# Reading a minibinder's interface with a Lar family protein

The starting design is a helical minibinder of 93 residues. It lays its second and third helices across the strands and neighbouring loops of its target, a Lar family restriction alleviation protein from Aeromonas.

Target sequence: MQHEPINHCPFCAGVGVAFTKDDQTGGPFNAAYLAASEDGVCVTAFVFCHECGAKGPPVEDEVYLAEQVPELEVEAVRLWNGRNADRR

Starting design: SRKEEIEEAAKLIDFIMDEMGGASEIQKESLKEGLKHTRNPEFLEFIISNLESFKAFKEKEKETGNPKEIEKLISIIRIAIAILKILKAELEQ

Computed backbone of the complex, before any changes:
Amino acid sequence: MQHEPINHCPFCAGVGVAFTKDDQTGGPFNAAYLAASEDGVCVTAFVFCHECGAKGPPVEDEVYLAEQVPELEVEAVRLWNGRNADRR
Amino acid sequence: SRKEEIEEAAKLIDFIMDEMGGASEIQKESLKEGLKHTRNPEFLEFIISNLESFKAFKEKEKETGNPKEIEKLISIIRIAIAILKILKAELEQ
Repeated sequence: MQHEPINHCPFCAGVGVAFTKDDQTGGPFNAAYLAASEDGVCVTAFVFCHECGAKGPPVEDEVYLAEQVPELEVEAVRLWNGRNADRR
Repeated sequence: SRKEEIEEAAKLIDFIMDEMGGASEIQKESLKEGLKHTRNPEFLEFIISNLESFKAFKEKEKETGNPKEIEKLISIIRIAIAILKILKAELEQ
């Protein structure tokens, strides 16, 4: 899995933290819950600043395999890092 | 000491995240980095809240799983939460 380093927050220079939320529970994504589900799990991946709470653009998807979550987090990091940069 | 408490909490959280499954290296590395540098008690409360949610999930799983292994994990989660609450209280003083 290739990913960019997470840039510091553009507002306060705090540390960016990646997280994936289970949209139905509001809590952390849990691979055991996914394995027990007959349907996929709706998740939101994003980066947020540990200091001021600023959030980057969310990446929303329905996942059927736990391995899909890191892919969403890579995209969330890219969007966070690219807030002031041209998209390609 | 605060440094030792952070290191212990980070170790326990790393173990807990491995047990959750689905946690990426990105999430694990960034969370530990945030924990080392945070001065925001709301960030610590965020971590505590997520650990409490996972603990509740594992408590329900005890009814159908291996109770010895699940109880060990729950104890580890409880210790991590206690340390994080101490760290949070220190920031709020």

At the centre, binder F43 and F46 cover target V17, F19, F48 and H50. Binder I26 sits by the target helix bearing E73 and V74, while binder M20 forms a backbone hydrogen bond with target A31.

Every structure and outcome here comes from computation, and none from measurement. Each mutant is made from, and compared with, the best design so far: the incumbent. Replacements are always in the binder, and target residues are marked as such.

## The second helix and its neighbours

Q: Take I to Q at position 26 and L to I at position 31. I26 rests against target H3, E73 and V74, and L31 against target V17. True or false: this mutant is predicted to bind less tightly than the incumbent.

A: True, far less tightly, and no reliable binding arrangement emerges. Glutamine may spoil a nonpolar contact, but either replacement could be responsible.

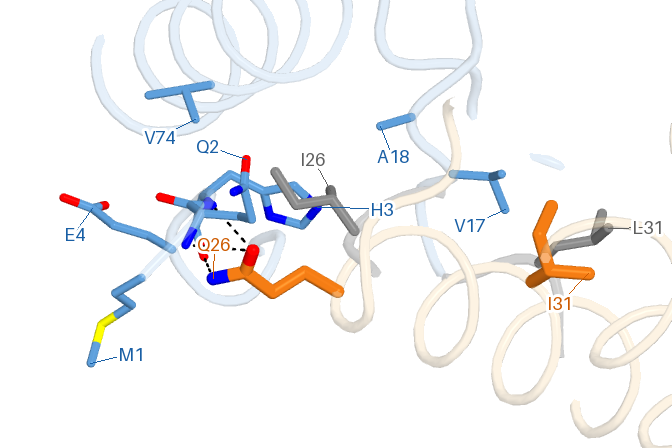
I to Q at position 26 and L to I at position 31, with old side chains gray, new ones orange and target residues, including H3, V17 and V74, blue. The close-ups each come from a single predicted structure, whose polar contacts are dashed; the text follows the consensus of the predictions, so the two can differ.

Q: G22 grazes target F29, A31, A66 and V69. S30 touches target V17 and hydrogen-bonds to the backbone of target A18. Should G to Y at position 22, with S to Y at position 30, count as a gain-of-binding mutant?

A: No, predicted binding falls sharply, leaving the complex uncertain. A ring probably cannot fit where serine approaches the strand so closely.

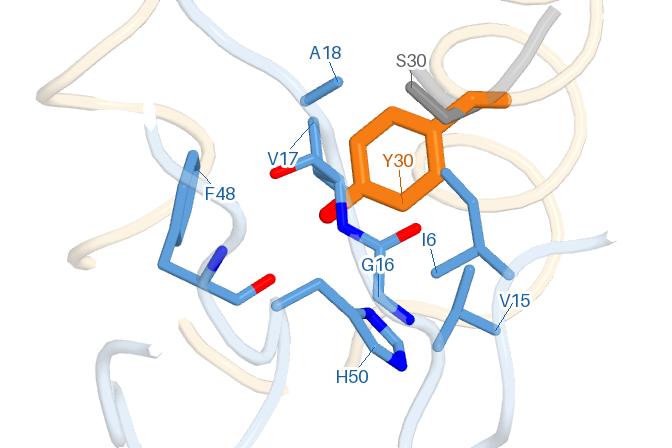
S to Y at position 30, overlaid on the earlier pose near target V17 and A18.

Q: S30 holds that same strand, and F54 leans on target N30. Does S to F at position 30, with F to L at position 54, improve recognition?

A: No, modelled recognition is much worse, with no dependable placement. Phenylalanine adds bulk and lacks the bonding hydroxyl, again suggesting a need for serine, though neither mutant isolates position 30.

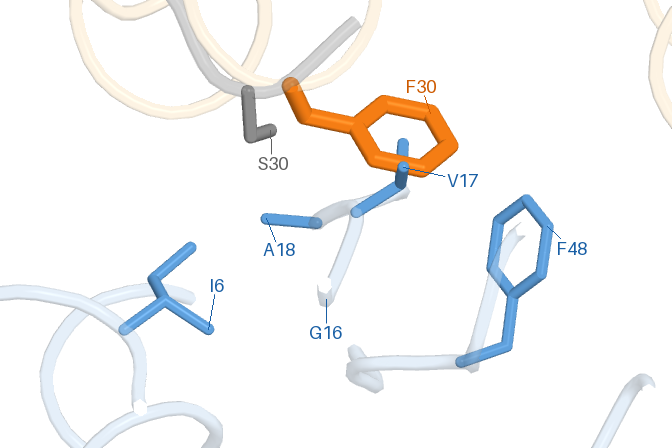
S to F at position 30, overlaid on the earlier pose near target V17, A18 and F48.

Q: The backbone of R39 hydrogen-bonds to target E51, and F43 covers target V17, F48 and H50. Could you tell me whether R to K at position 39, with F to I at position 43, weakens or strengthens the grip?

A: It greatly weakens the predicted grip, and the binder cannot be placed reliably. Lysine keeps the charge and backbone, so the lost central ring is the likelier cause.

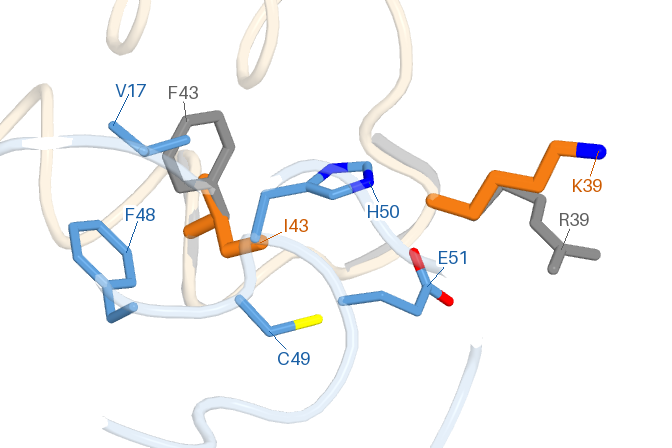
R to K at position 39 and F to I at position 43, overlaid on the earlier pose near target F48 and E51.

Q: Q27 lies against target A18, and the backbone of G34 hydrogen-bonds to target H50. Is binding lost with Q to S at position 27 and G to A at position 34?

A: No, predicted binding is gained, and both replacements enter the incumbent. S27 hydrogen-bonds to target E73 and the backbone of target A18, while A34 nestles against target V15 and H50. Binder T38 and N40 also gain hydrogen bonds to target H50, the latter to its backbone. Small side chains may seat the helix closely, but the credit cannot be divided.

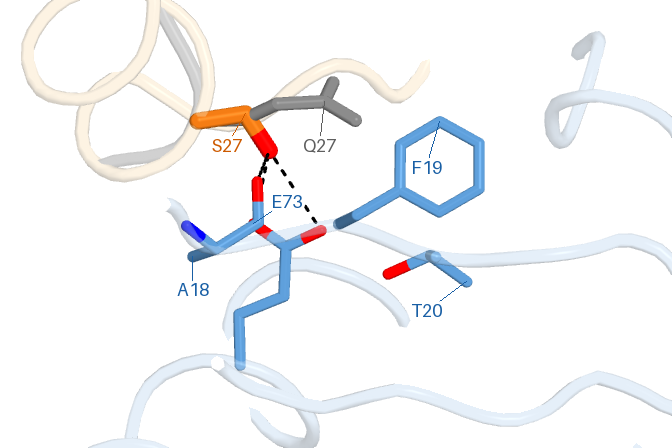
Q to S at position 27, beside target A18 and E73.

## The edges of the interface

Q: I26 now meets target H3, A18, E73 and V74, and F54 meets target N30. True or false: I to S at position 26, with F to V at position 54, loosens predicted binding.

A: True, it is expected to bind less tightly. S26 only brushes target H3, I6 and A18, V54 skims target P28, and S27 loses its bond to target E73. Although S24 and S27 gain some packing, the shorter side chains probably leave space unfilled.

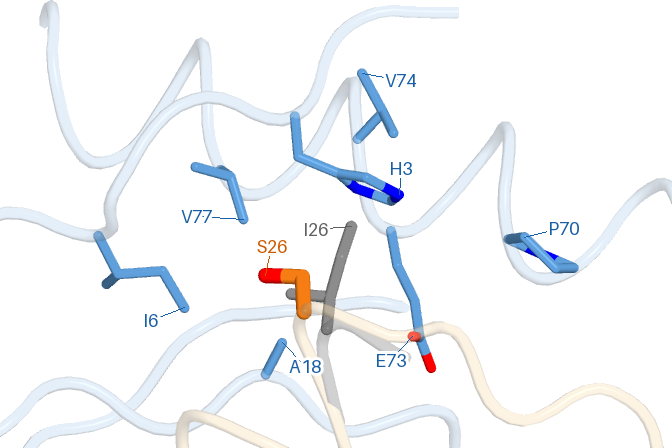
I to S at position 26, among target H3, I6, E73 and V74.

Q: F57 rests on target N30, A32 and Y33, while E61 hardly reaches target A32. Should F to Y at position 57, with E to R at position 61, be considered a gain?

A: No, it loses much of its computed binding and has no trustworthy pose. The contacts do not reveal whether the added hydroxyl or the reversed charge matters more.

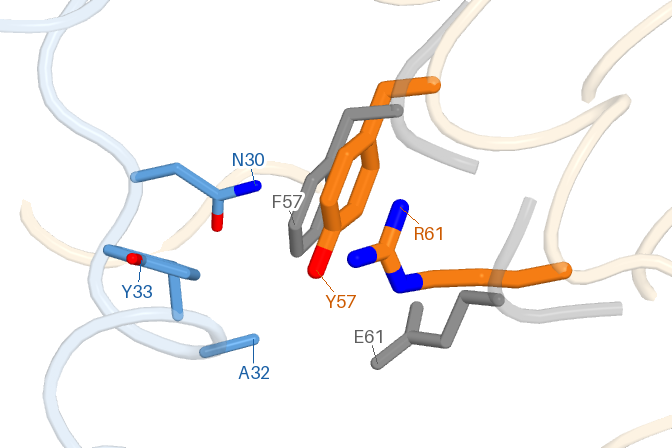
F to Y at position 57 and E to R at position 61, near target N30, A32 and Y33.

Q: G22 lightly touches target F29 and its surroundings, and L31 contacts target V17. Does G to S at position 22, with L to V at position 31, improve recognition?

A: No, predicted recognition is about the same, and the incumbent stays. S22 settles against target F29 while V31 nearly loses target V17, so a small gain may offset a small loss.

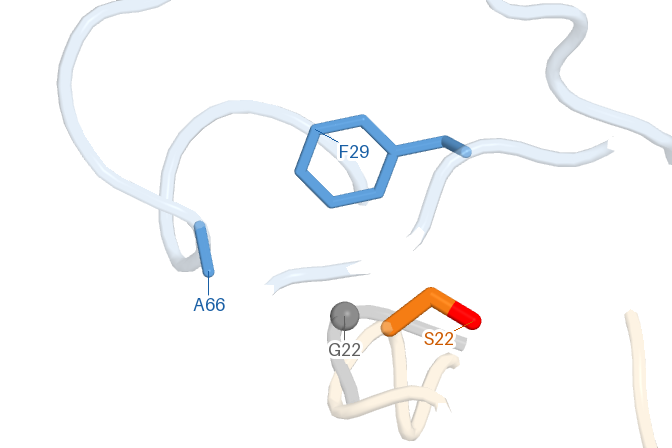
G to S at position 22, near target F29 and A66.

Q: N40 touches target E51 and hydrogen-bonds to the backbone of target H50 and E51. F57 covers target N30, A32 and Y33. Would you say N to H at position 40, with F to L at position 57, weakens or strengthens the grip?

A: It severely weakens the modelled grip, and no convincing complex forms. Histidine may miss asparagine's bonding geometry, and leucine may cover less surface than the ring.

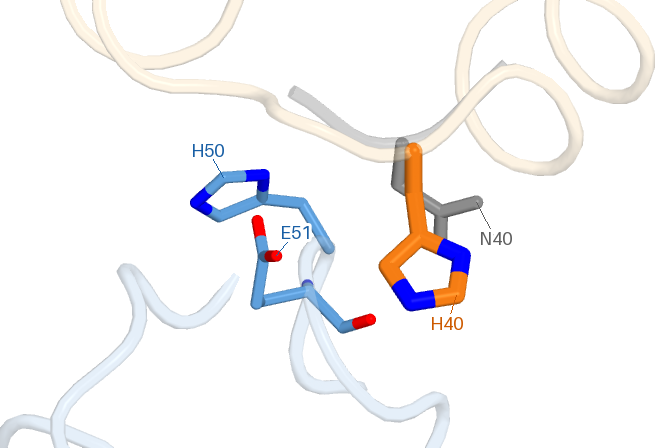
N to H at position 40, overlaid on the earlier pose beside target H50 and E51.

## Along the target's strands and helix

Q: S24 touches target P70 and hydrogen-bonds to target E73, close to where I26 meets target V74. Is binding lost with S to Y at position 24 and I to Q at position 26?

A: Yes, predicted binding declines steeply, with the placement unresolved. Glutamine has now appeared here in two poor mutants, though losing serine's short hydrogen bond could also matter.

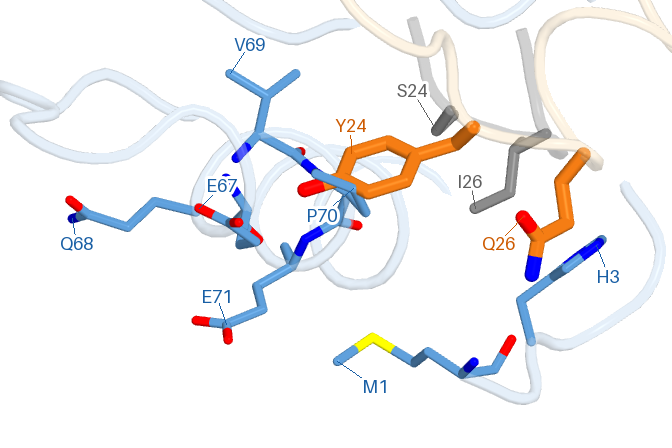
S to Y at position 24 and I to Q at position 26, overlaid on the earlier pose near target H3 and P70.

Q: I26 spans target H3, A18, E73 and V74, whereas R39 now only grazes target E51. True or false: I to V at position 26, with R to M at position 39, loosens predicted binding.

A: True, by a wide margin, and no reliable pose remains. Shorter reach or lost attraction to target E51 might contribute, but the contacts hardly explain so large a drop.

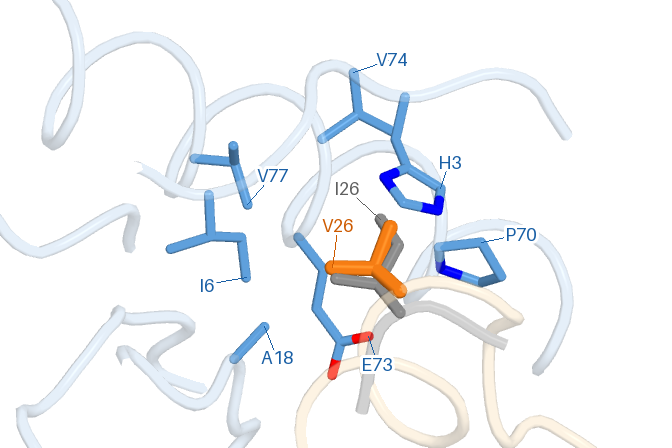
I to V at position 26, among target H3, A18, E73 and V74.

Q: S27 and S30 both hydrogen-bond to the backbone of target A18, and S27 also bonds to target E73. Should S to I at position 27, with S to P at position 30, count as a gain?

A: No, the computed loss of binding is large, and the arrangement is uncertain. Both hydroxyls disappear, and proline probably distorts the helix too.

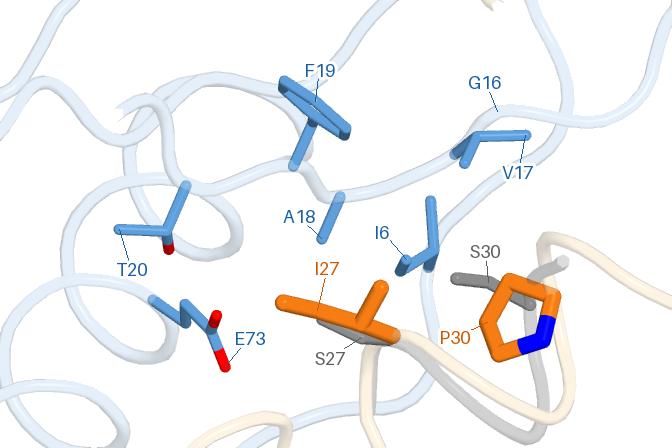
S to I at position 27 and S to P at position 30, beside target V17, A18 and E73.

Q: A34 fits against target V15 and H50, and N50 against target F19 and P28. Does A to E at position 34, with N to M at position 50, confer better recognition?

A: No, predicted recognition worsens greatly, without a credible pose. Glutamate may force bulk and charge into a snug site, while methionine's share is unknown.

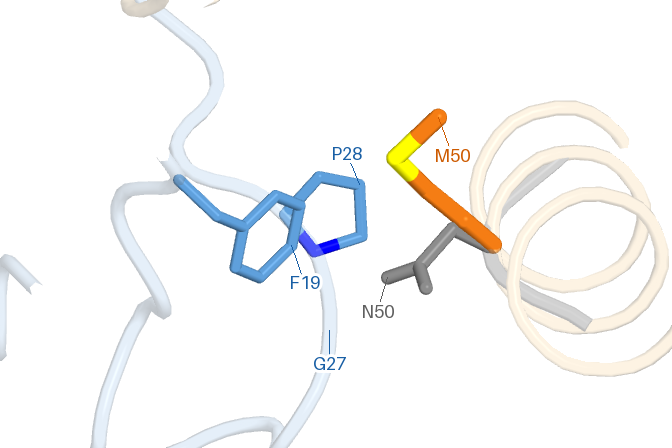
N to M at position 50, overlaid on the earlier pose near target F19, G27 and P28.

Q: I26 contacts target H3, A18, E73 and V74, while S53 scarcely reaches target G27 and P28. Could you advise whether I to Y at position 26, with S to I at position 53, weakens or strengthens the grip?

A: It greatly strengthens the predicted grip, and this mutant becomes the incumbent. Y26 lies against target E4, I6, V74 and V77 and hydrogen-bonds to the backbone of target E4. I53 presses on target G27 and P28. Nearby, S24 engages target E73 more fully, and S27 trades its bond to target A18 for packing. Both replacements plausibly fill unused space, and neither is tested alone.

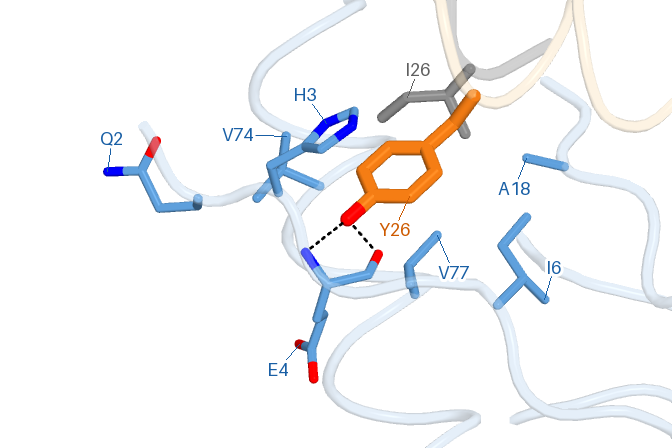
I to Y at position 26, among target E4, I6, V74 and V77.

## The binder's loops and the helices they join

Q: A23 skims target P70 and E73, and F54 rests on target N30. Is binding lost with A to I at position 23 and F to Y at position 54?

A: No, predicted binding is preserved, and the incumbent stays. Y54 keeps the contact with target N30, while I23 merely brushes target F29. Contacts gained by M20, G21 and Y26 may balance those lost by S24 and S27.

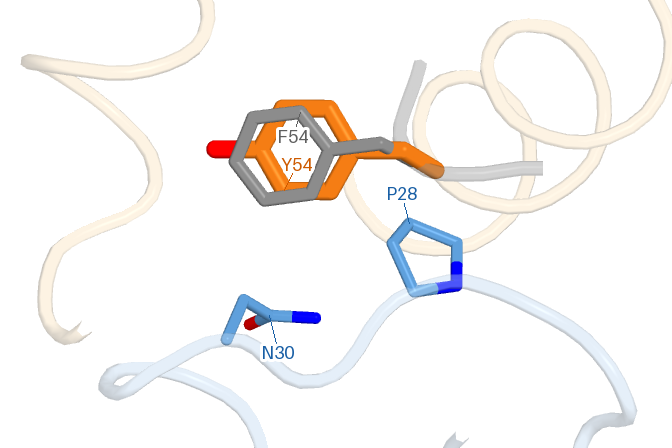
F to Y at position 54, near target P28 and N30.

Q: S24 touches target P70 and hydrogen-bonds to target E73, while L31 now only grazes target V17. True or false: S to M at position 24, with L to K at position 31, loosens predicted binding.

A: True, drastically, and the complex is poorly defined. Methionine cannot replace the hydroxyl's bond, and lysine may bring charge into nonpolar surroundings.

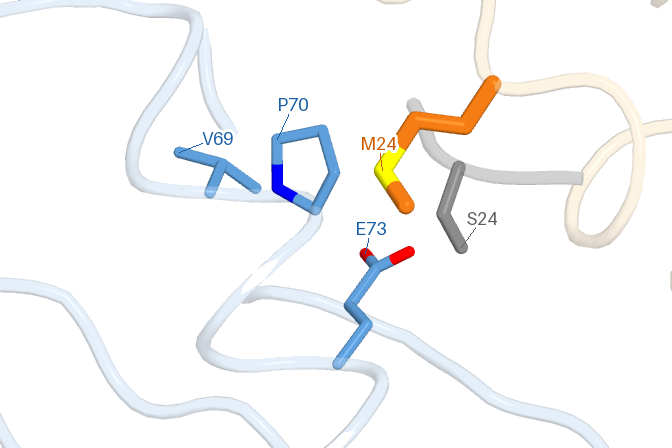
S to M at position 24, overlaid on the earlier pose near target P70 and E73.

Q: Y26 bonds to the backbone of target E4, and N40 to that of target H50 and E51. Should Y to W at position 26, with N to F at position 40, be considered a gain?

A: No, expected binding drops heavily, with no secure placement. Both replacements remove groups that bond to the target's backbone, and extra aromatic surface apparently does not compensate.

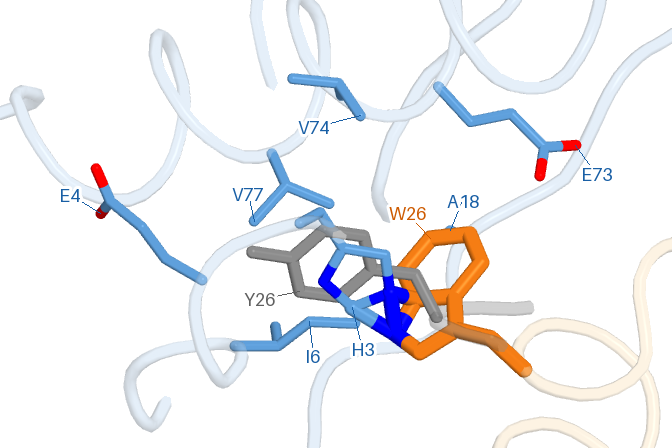
Y to W at position 26, among target E4, I6 and V74.

Q: A34 adjoins target V15 and H50, and F46 lies on target F19 and F48. Does A to L at position 34, with F to L at position 46, improve recognition?

A: No, computed recognition is far worse, and the pose is unreliable. Leucine may be too large at position 34, as glutamate may have been, or too small to replace the ring at position 46.

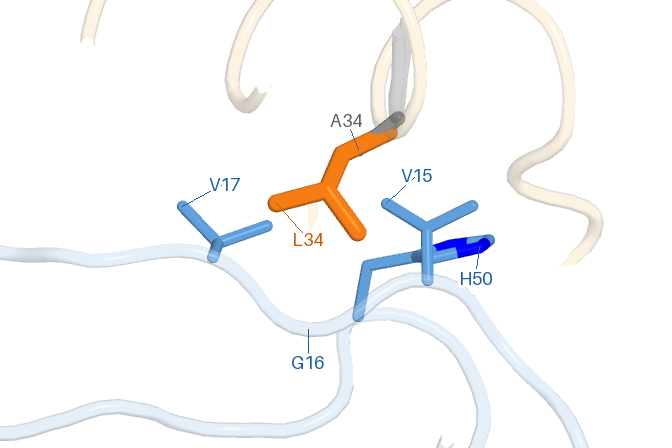
A to L at position 34, overlaid on the earlier pose near target V15 and H50.

Q: Y26 reaches target E4, I6, V74 and V77, while R39 brushes target E51. Would you say Y to H at position 26, with R to A at position 39, weakens or strengthens the grip?

A: It sharply weakens the predicted grip, leaving no clear arrangement. Histidine probably lacks tyrosine's reach. Still, every mutant replacing R39 fares badly, so arginine may matter more than its contacts suggest.

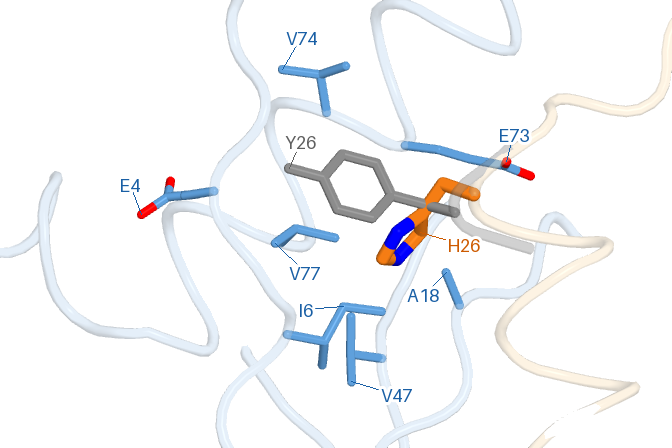
Y to H at position 26, overlaid on the earlier pose near target E4, I6 and V77.

## The whole interface

The best design carries Q to S at position 27, G to A at position 34, I to Y at position 26 and S to I at position 53. Its interface is confidently modelled, and its predicted binding is far better than the starting design's.

Final design: SRKEEIEEAAKLIDFIMDEMGGASEYSKESLKEALKHTRNPEFLEFIISNLEIFKAFKEKEKETGNPKEIEKLISIIRIAIAILKILKAELEQ

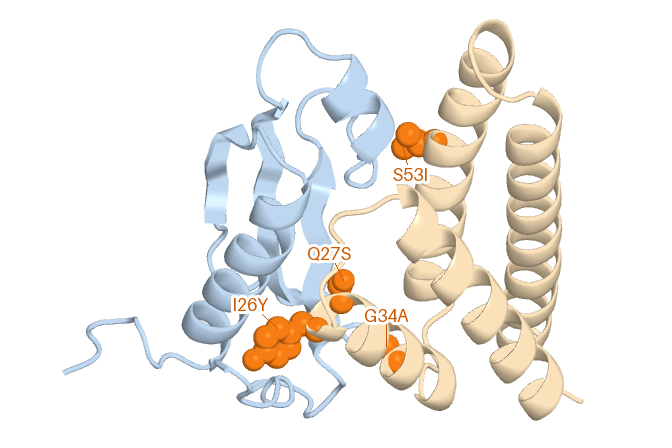
The final complex, with the target pale blue, the binder pale orange and side chains that differ from the start as orange spheres.

The predictions favor small side chains where the binder runs close to the target: serines at 24 and 27 bonding to target E73, serine at 30 bonding to the backbone of target A18, and alanine at 34 against target V15 and H50. They favor larger ones where there is room: tyrosine at 26, between the target's N-terminal loop and the helix bearing V74, and isoleucine at 53 against target G27 and P28.

They also favor keeping F43 and F46 over the target's nonpolar strands, F57 by target Y33, and polar T38 and N40 at the target loop bearing H50. Position 54 appears to accept phenylalanine or tyrosine. They argue against bulk at 24, 30 or 34, proline in the second helix, smaller replacements for the contacting rings, and loss of the hydrogen bonds made by N40. Because every mutant carries two replacements, each preference for a single position remains an inference.